# Designing a minibinder for ribosomal protein eL31

The target is large ribosomal subunit protein eL31 from Euryarchaeota.

Target sequence: MVDIGEEQVYTIPLRAVKYVPRWQRSKKAVSEVFRYLERHTKTDRKLIRMNPEISEKIWDRGSEKPPSRIRVKAMKFEDGVVEAELAAE

Starting binder sequence: SMEEKIARADEILAQIRALVENGNSDALFALLRENVPFLAKDSNVLAYFMENFPEKILKGMSKEQRRLANAFMIELFRLVDEYEEEQAQ

The predicted pose of the binder on its target:
Amino acid sequence: MVDIGEEQVYTIPLRAVKYVPRWQRSKKAVSEVFRYLERHTKTDRKLIRMNPEISEKIWDRGSEKPPSRIRVKAMKFEDGVVEAELAAE
Amino acid sequence: SMEEKIARADEILAQIRALVENGNSDALFALLRENVPFLAKDSNVLAYFMENFPEKILKGMSKEQRRLANAFMIELFRLVDEYEEEQAQ
Repeated sequence: MVDIGEEQVYTIPLRAVKYVPRWQRSKKAVSEVFRYLERHTKTDRKLIRMNPEISEKIWDRGSEKPPSRIRVKAMKFEDGVVEAELAAE
Repeated sequence: SMEEKIARADEILAQIRALVENGNSDALFALLRENVPFLAKDSNVLAYFMENFPEKILKGMSKEQRRLANAFMIELFRLVDEYEEEQAQ
């Protein structure tokens, strides 16, 4: 759980992409990052602001070949918004 | 027909490319909201759109242009998910 003003780094497994057709695997990966953050920060996805760098990493090899996991840093603000950015490996 | 749907998807991709190149964020997200039902309704159209996005939108873009294009993709996926949820009730 991320408290307001606190940063937390997550290593998000993206195995869920194996259960969808190949052409939508990178889309599913982005959706999985949102789902994971929803659960682990207790924040509705409408309040989660995903930085574009996360999408760029997931889509680096096209729509069919997302990474098997992605490290993300999330911070929760006083207004309840969670901001997520790509974390260094 | 599928041919007509694909032609329309190509037109949307071309419009997105032009707006990203010009950095016109407001028009880009307005275009997105106008076209989500079309893109979300037919999975073959969505597959075509997603498979062609890297080549037609991301290729040759500057870092800031790709950042805008990736922000567009993140929002597209969120809206497609919402459309699908609304169709399921």

All structures and outcomes here come from computation, and none has been measured in an experiment.

## Step 1. What does leucine in place of the binder's Ala47 do?

Result: The variant ranks far lower than the start and is dropped. Ala47, on helix 3, rests against the target's Trp23. Leucine might seem a natural partner for an aromatic ring, but the complex can no longer be modelled reliably. Its branched shape may fit poorly here.

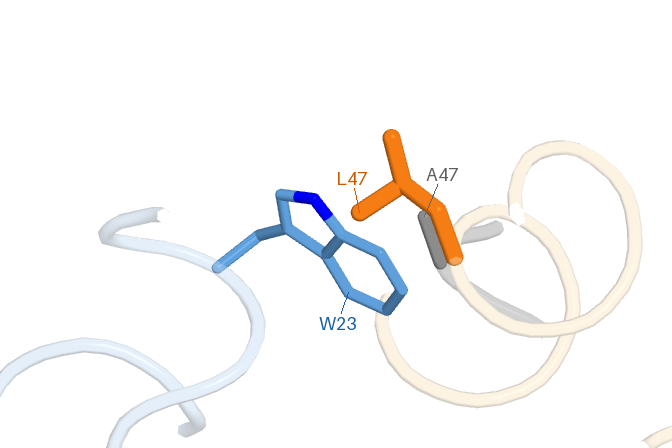
Leucine in place of Ala47 beside the target's Trp23, with the old side chain gray, the new one orange and target residues blue. Here and below, any dashes link polar atoms that lie close in one sampled model; some don't hold up in repeat predictions, and the text doesn't count them.

## Step 2. How does aspartate in place of the binder's Val80 fare?

Result: It scores below the start, which remains the running best. Val80, on helix 4, lies against the target's Lys27. Aspartate could in principle pair with that lysine, but no dependable binding arrangement emerges. Losing valine's nonpolar surface may be the cost.

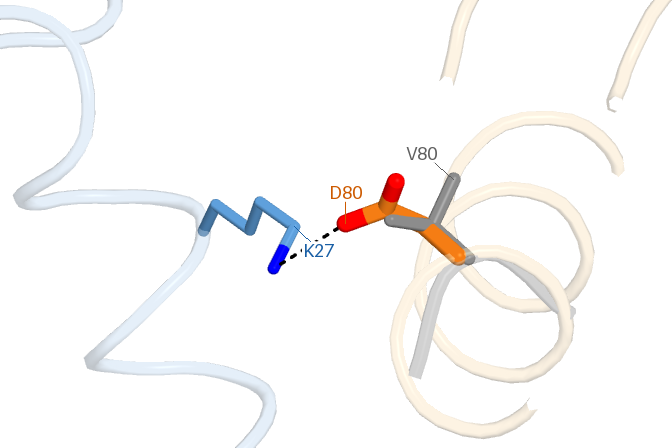
Aspartate in place of Val80, near the target's Lys27.

## Step 3. What about alanine in place of the binder's Arg67, with valine in place of Met73?

Result: The pair ranks far lower and is discarded. On helix 4, Arg67 touches the target's Pro52 and forms a salt bridge with its Glu53, while Met73 meets its Trp59. Both replacements are shorter and may fall short of those partners. The variant's placement is uncertain, and neither change can be singled out.

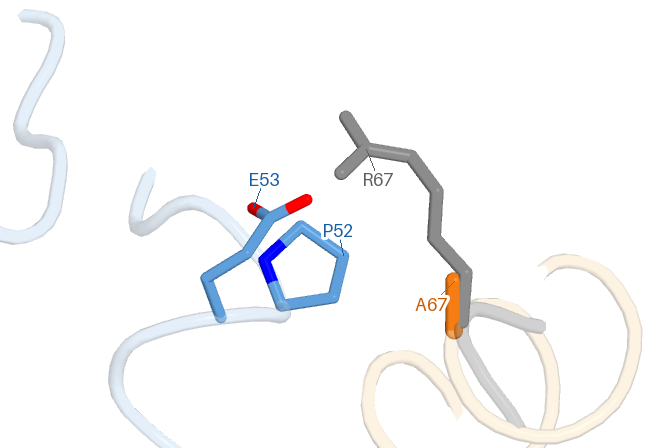
Alanine in place of Arg67, overlaid on the earlier design's pose, with the target's Pro52 and Glu53.

## Step 4. What happens with tyrosine in place of the binder's Ala47?

Result: This design scores below the running best and is set aside. Alanine's contact with the target's Trp23 gives way to an unreliable model. As with leucine, a bulky side chain with limited flexibility may be hard to accommodate.

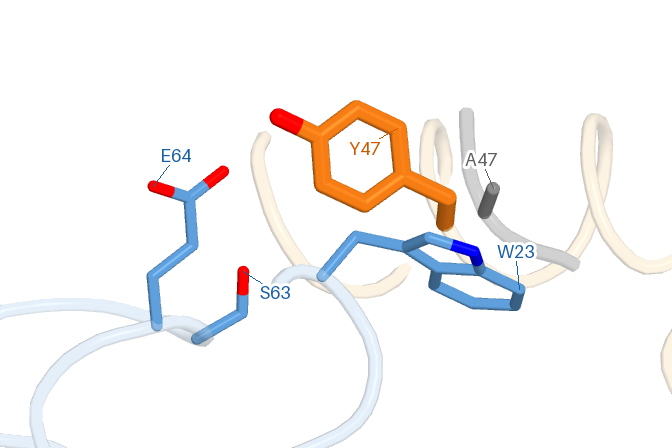
Tyrosine in place of Ala47, with the target's Trp23, Ser63 and Glu64.

## Step 5. How do proline in place of the binder's Arg66 and tyrosine in place of Met73 fare together?

Result: They rank far lower, and neither is kept. Proline removes Arg66's salt bridge to the target's Glu56 and may disturb helix 4, while tyrosine could crowd the target's Trp59. With no trustworthy model of the complex, either could be responsible.

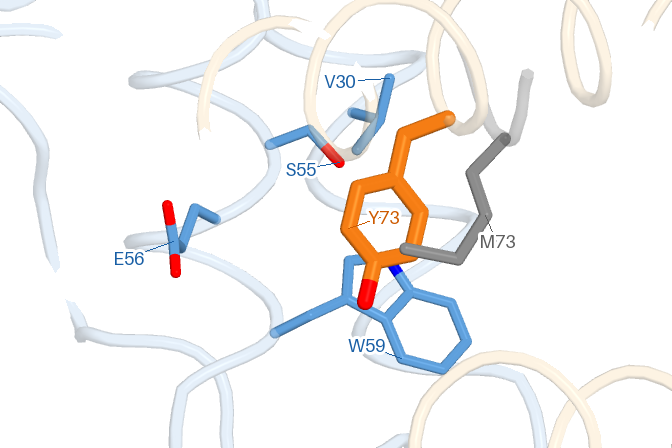
Tyrosine in place of Met73, overlaid on the earlier design's pose, with the target's Val30, Ser55, Glu56 and Trp59.

## Step 6. What follows from histidine in place of the binder's Phe77 and glutamate in place of Asp81?

Result: The variant scores far below the running best and is dropped. Phe77 nestles among the target's Lys27, Val30 and Trp59. Asp81, a turn further along helix 4, forms salt bridges with the target's Lys27 and Arg45 and a hydrogen bond with its Ser31. Histidine is more polar and glutamate longer, and either might explain why the binder finds no convincing position.

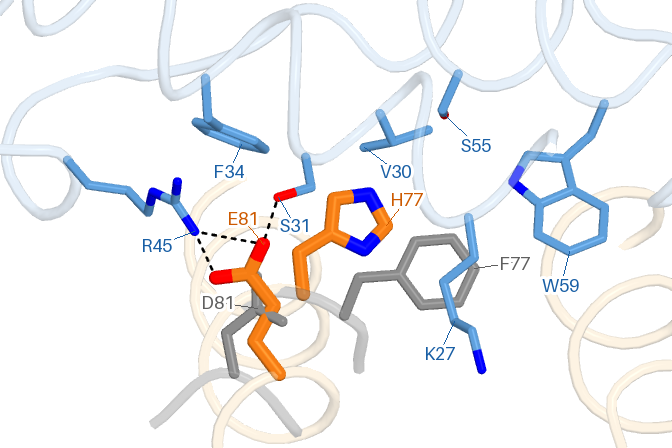
Histidine in place of Phe77 and glutamate in place of Asp81, with the target's Lys27, Val30, Ser31, Arg45 and Trp59.

## Step 7. What about glutamine in place of the binder's Arg67, with tryptophan in place of Ile74?

Result: This combination ranks far lower, so the start is retained. Glutamine lacks the charge that pairs with the target's Glu53. Ile74 fits against the target's Phe34, Met50 and Ser55, where tryptophan may be too large. The modelled complex is doubtful, and the effects cannot be separated.

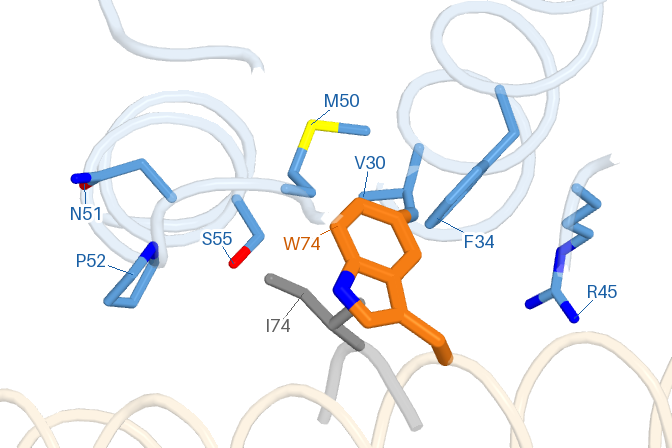
Tryptophan in place of Ile74, with target residues including Phe34, Met50, Pro52 and Ser55.

## Step 8. What does lysine in place of the binder's Ala47 do?

Result: The design ranks far higher and becomes the running best. Lysine touches the target's Trp23, as alanine does, while the binder's Phe77 loses contact with the target's Val30. These contacts do not explain the gain. Possibly a slender, flexible chain with a charged tip lies along the ring more comfortably than leucine or tyrosine.

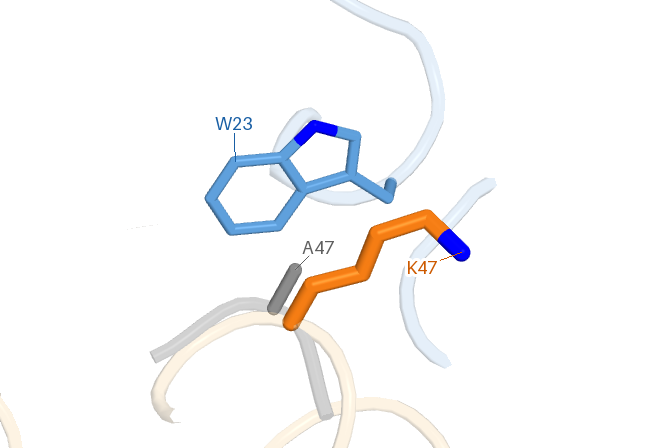
Lysine in place of Ala47, beside the target's Trp23.

## Step 9. How does proline in place of the binder's Ala71 fare?

Result: It scores far below the running best and is discarded. Ala71 only grazes the target's Pro52, yet the variant cannot be placed with confidence. Proline lacks a backbone hydrogen-bond donor and probably distorts helix 4, which carries much of the interface.

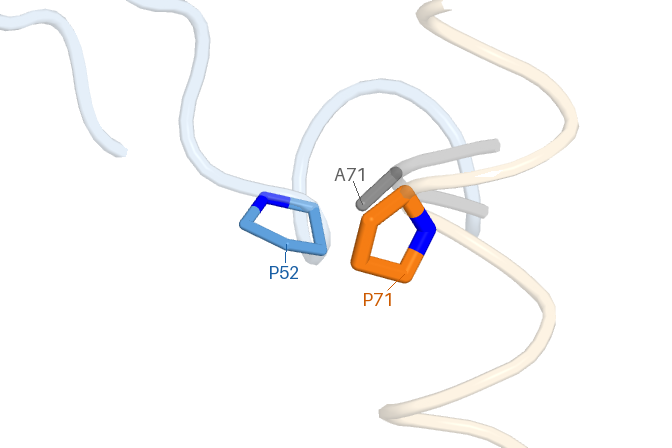
Proline in place of Ala71, near the target's Pro52.

## Step 10. What happens with leucine in place of the binder's Met73?

Result: The two designs rank about level, and methionine stays. Leucine keeps the contact with the target's Trp59, and the binder's Phe77 again reaches the target's Val30. Either nonpolar side chain seems to suit this spot.

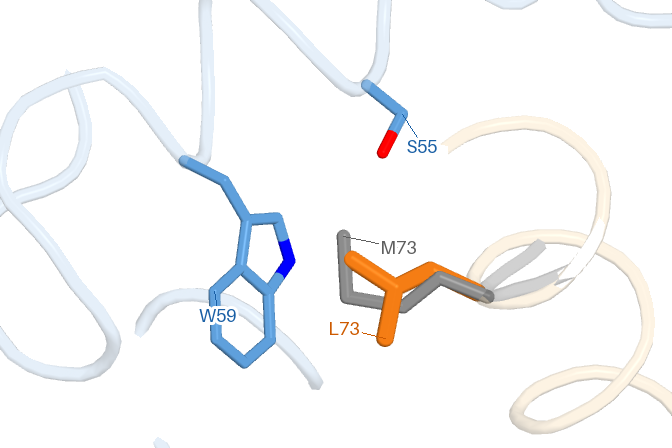
Leucine in place of Met73, with the target's Ser55 and Trp59.

## Step 11. What does glutamate in place of the binder's Met50 do?

Result: The variant ranks far lower and is dropped. This helix 3 methionine lies among the target's Trp23, Gln24, Lys27 and Trp59. With glutamate there is no reliable model, probably because a charge is costly to bury beside the tryptophans, even with a lysine nearby.

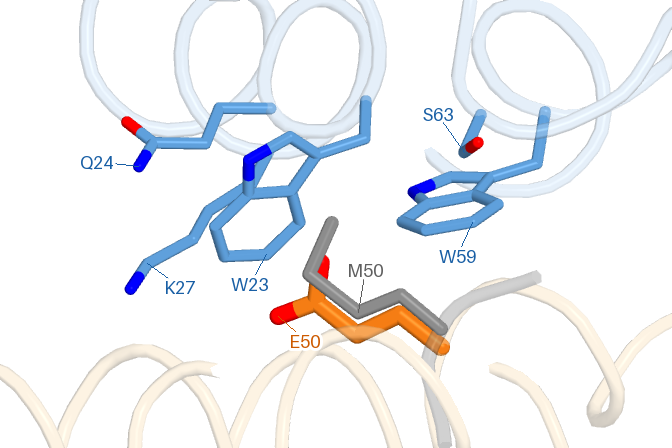
Glutamate in place of the binder's Met50, with the target's Trp23, Gln24, Lys27, Trp59 and Ser63.

## Step 12. How does histidine in place of the binder's Asn70 fare?

Result: It scores above the running best and is carried forward. Asn70, on helix 4, touches the target's Pro52, Ser55 and Glu56, hydrogen bonding to Ser55 and the backbone of Glu56. Histidine gives up the backbone bond, keeps the rest and also reaches the target's Trp59. The ring's added contact plausibly outweighs the loss.

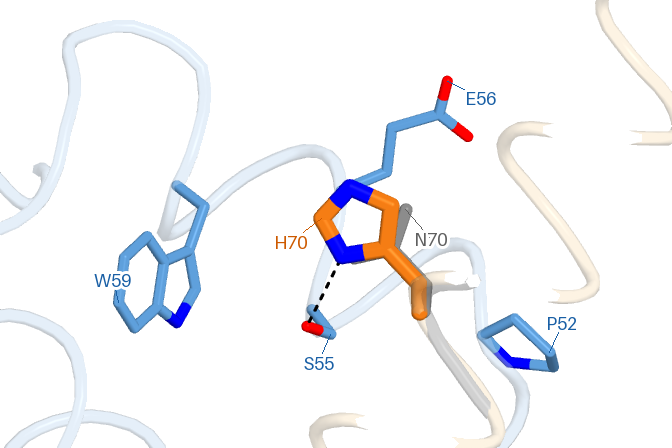
Histidine in place of Asn70, with the target's Pro52, Ser55, Glu56 and Trp59.

## Step 13. With His70 present, what does leucine in place of the binder's Met73 do?

Result: The ranking is essentially unchanged, and leucine is not adopted. It again meets the target's Trp59. The binder's Leu46, Phe77 and Asp81 gain contacts with the target's Lys27, Val30 and Arg45 respectively, while the binder's Glu84 loses its salt bridge to Lys27. Contacts can evidently shift with little net effect.

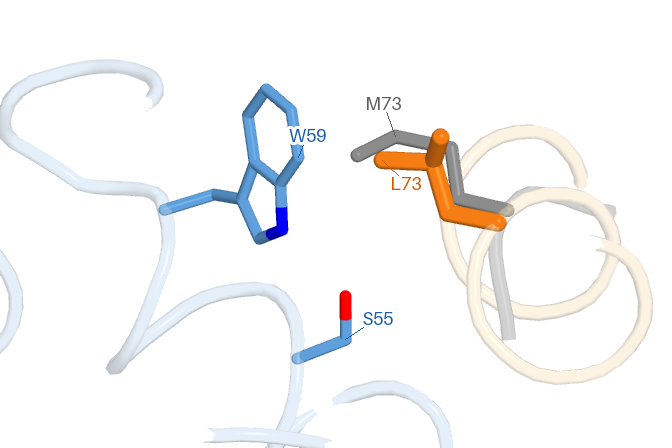
Leucine in place of Met73 in the His70 design, with the target's Ser55 and Trp59.

## Step 14. What happens with serine in place of the binder's Lys47?

Result: Serine ranks lower, so lysine stays. The position still touches the target's Trp23, and the binder's Ser43 and Leu46 gain contacts with the target's Trp23 and Lys27 respectively. The contacts leave the drop unexplained, though lysine's length or charge may matter.

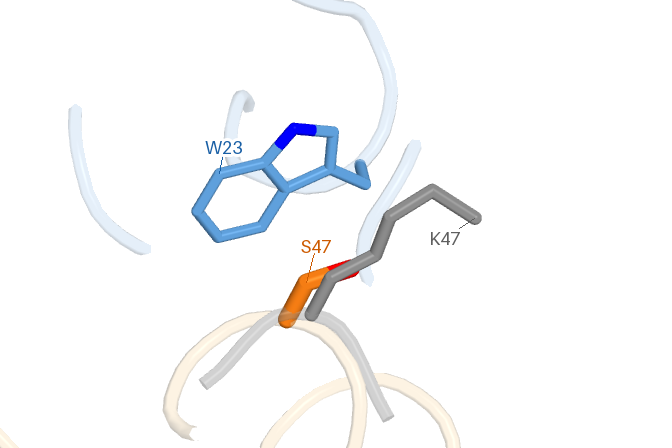
Serine in place of Lys47, beside the target's Trp23.

## Step 15. What does leucine in place of the binder's Asp81 do?

Result: The variant ranks higher and is the new running best. Aspartate's salt bridge to the target's Lys27 and hydrogen bond to its Ser31 disappear, and leucine settles against Ser31 and the target's Arg45. It may help by covering the nonpolar part of that arginine, and it also favors a helix more than aspartate does. Elsewhere, the binder's Ser43, Leu46 and Phe77 gain contacts, while its Met50, Arg66 and Val80 lose some.

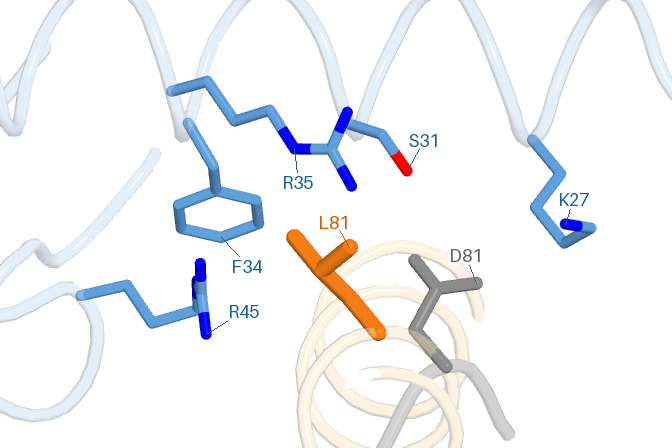
Leucine in place of Asp81, with the target's Lys27, Ser31, Phe34, Arg35 and Arg45.

## Step 16. How does lysine in place of the binder's Arg78 fare?

Result: It scores about the same, and arginine is retained. Both side chains reach from helix 4 to the target's Phe34 and Arg45. Lysine loses hydrogen bonds to the backbone of the target's Arg45 and Ile48 and brings its charge near the target's Arg49. The level outcome suggests that the shared packing matters more than those bonds.

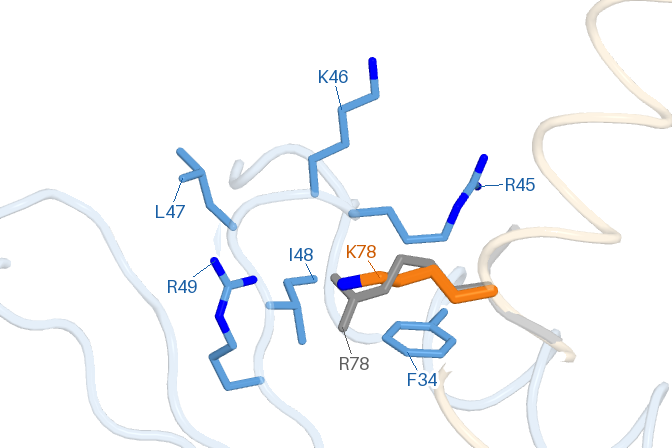
Lysine in place of Arg78, with target residues including Phe34, Arg45, Ile48 and Arg49.

## Step 17. What about leucine in place of the binder's Met73, with aspartate in place of Glu82?

Result: Together they score above the running best, and both are kept. Leucine maintains the contact with the target's Trp59. Glu82 only brushes the target's Arg45 and Lys46, whereas the shorter aspartate forms a salt bridge with Arg45. The target's Pro52 gains contact with the binder's Ala71 and loses it with His70, and the binder's Met50 leaves the target's Lys27. Leucine's earlier neutrality points toward aspartate as the cause, but aspartate is never tested alone.

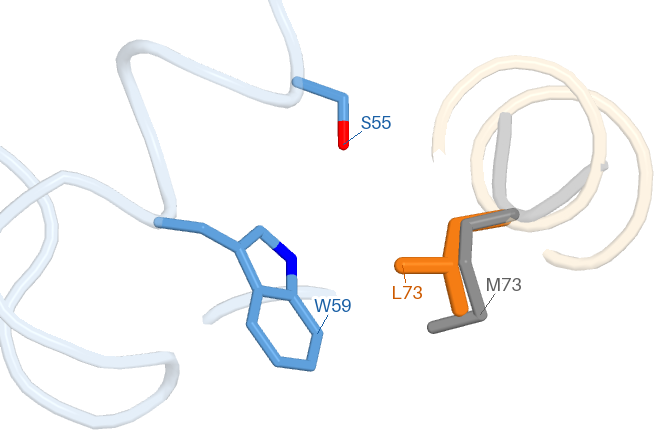
Leucine in place of Met73, with the target's Ser55 and Trp59.

## The final design

The best design overall carries Lys47, His70, Leu73, Leu81 and Asp82. It ranks far higher than the start, and its interface is predicted with confidence.

Final binder sequence: SMEEKIARADEILAQIRALVENGNSDALFALLRENVPFLAKDSNVLKYFMENFPEKILKGMSKEQRRLAHAFLIELFRLVLDYEEEQAQ

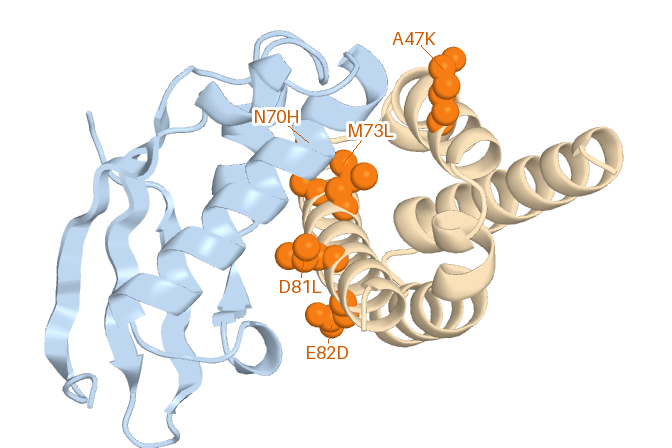
The final complex, with the target pale blue, the binder pale orange and side chains that differ from the start as orange spheres.

## What does this target want from a binder?

The predictions favor nonpolar cover for the target's Trp23 and Trp59. The binder's Met50 spans both, and methionine or leucine at position 73 meets Trp59. Beside Trp23, lysine is the best residue tried at binder position 47. At position 70, histidine combines contact with Trp59 and a hydrogen bond to the target's Ser55.

Along helix 4, the favored design keeps Ile74 against the target's Phe34 and Met50, and Phe77 against its Lys27 and Val30. Arginine or lysine at position 78 and leucine at 81 lie against the target's Arg45. Complementary charges flank this core: the binder's Arg67 pairs with the target's Glu53, Asp82 with Arg45, Glu84 with Lys27, and Glu85 with Arg35 and Arg45.

The predictions disfavor acidic residues at binder positions 50 and 80, proline at 71, and leucine, tyrosine or serine at 47. Replacements of Arg66, Arg67, Ile74 and Phe77, and valine or tyrosine at 73, rank far lower only as parts of pairs, so their individual costs remain unknown.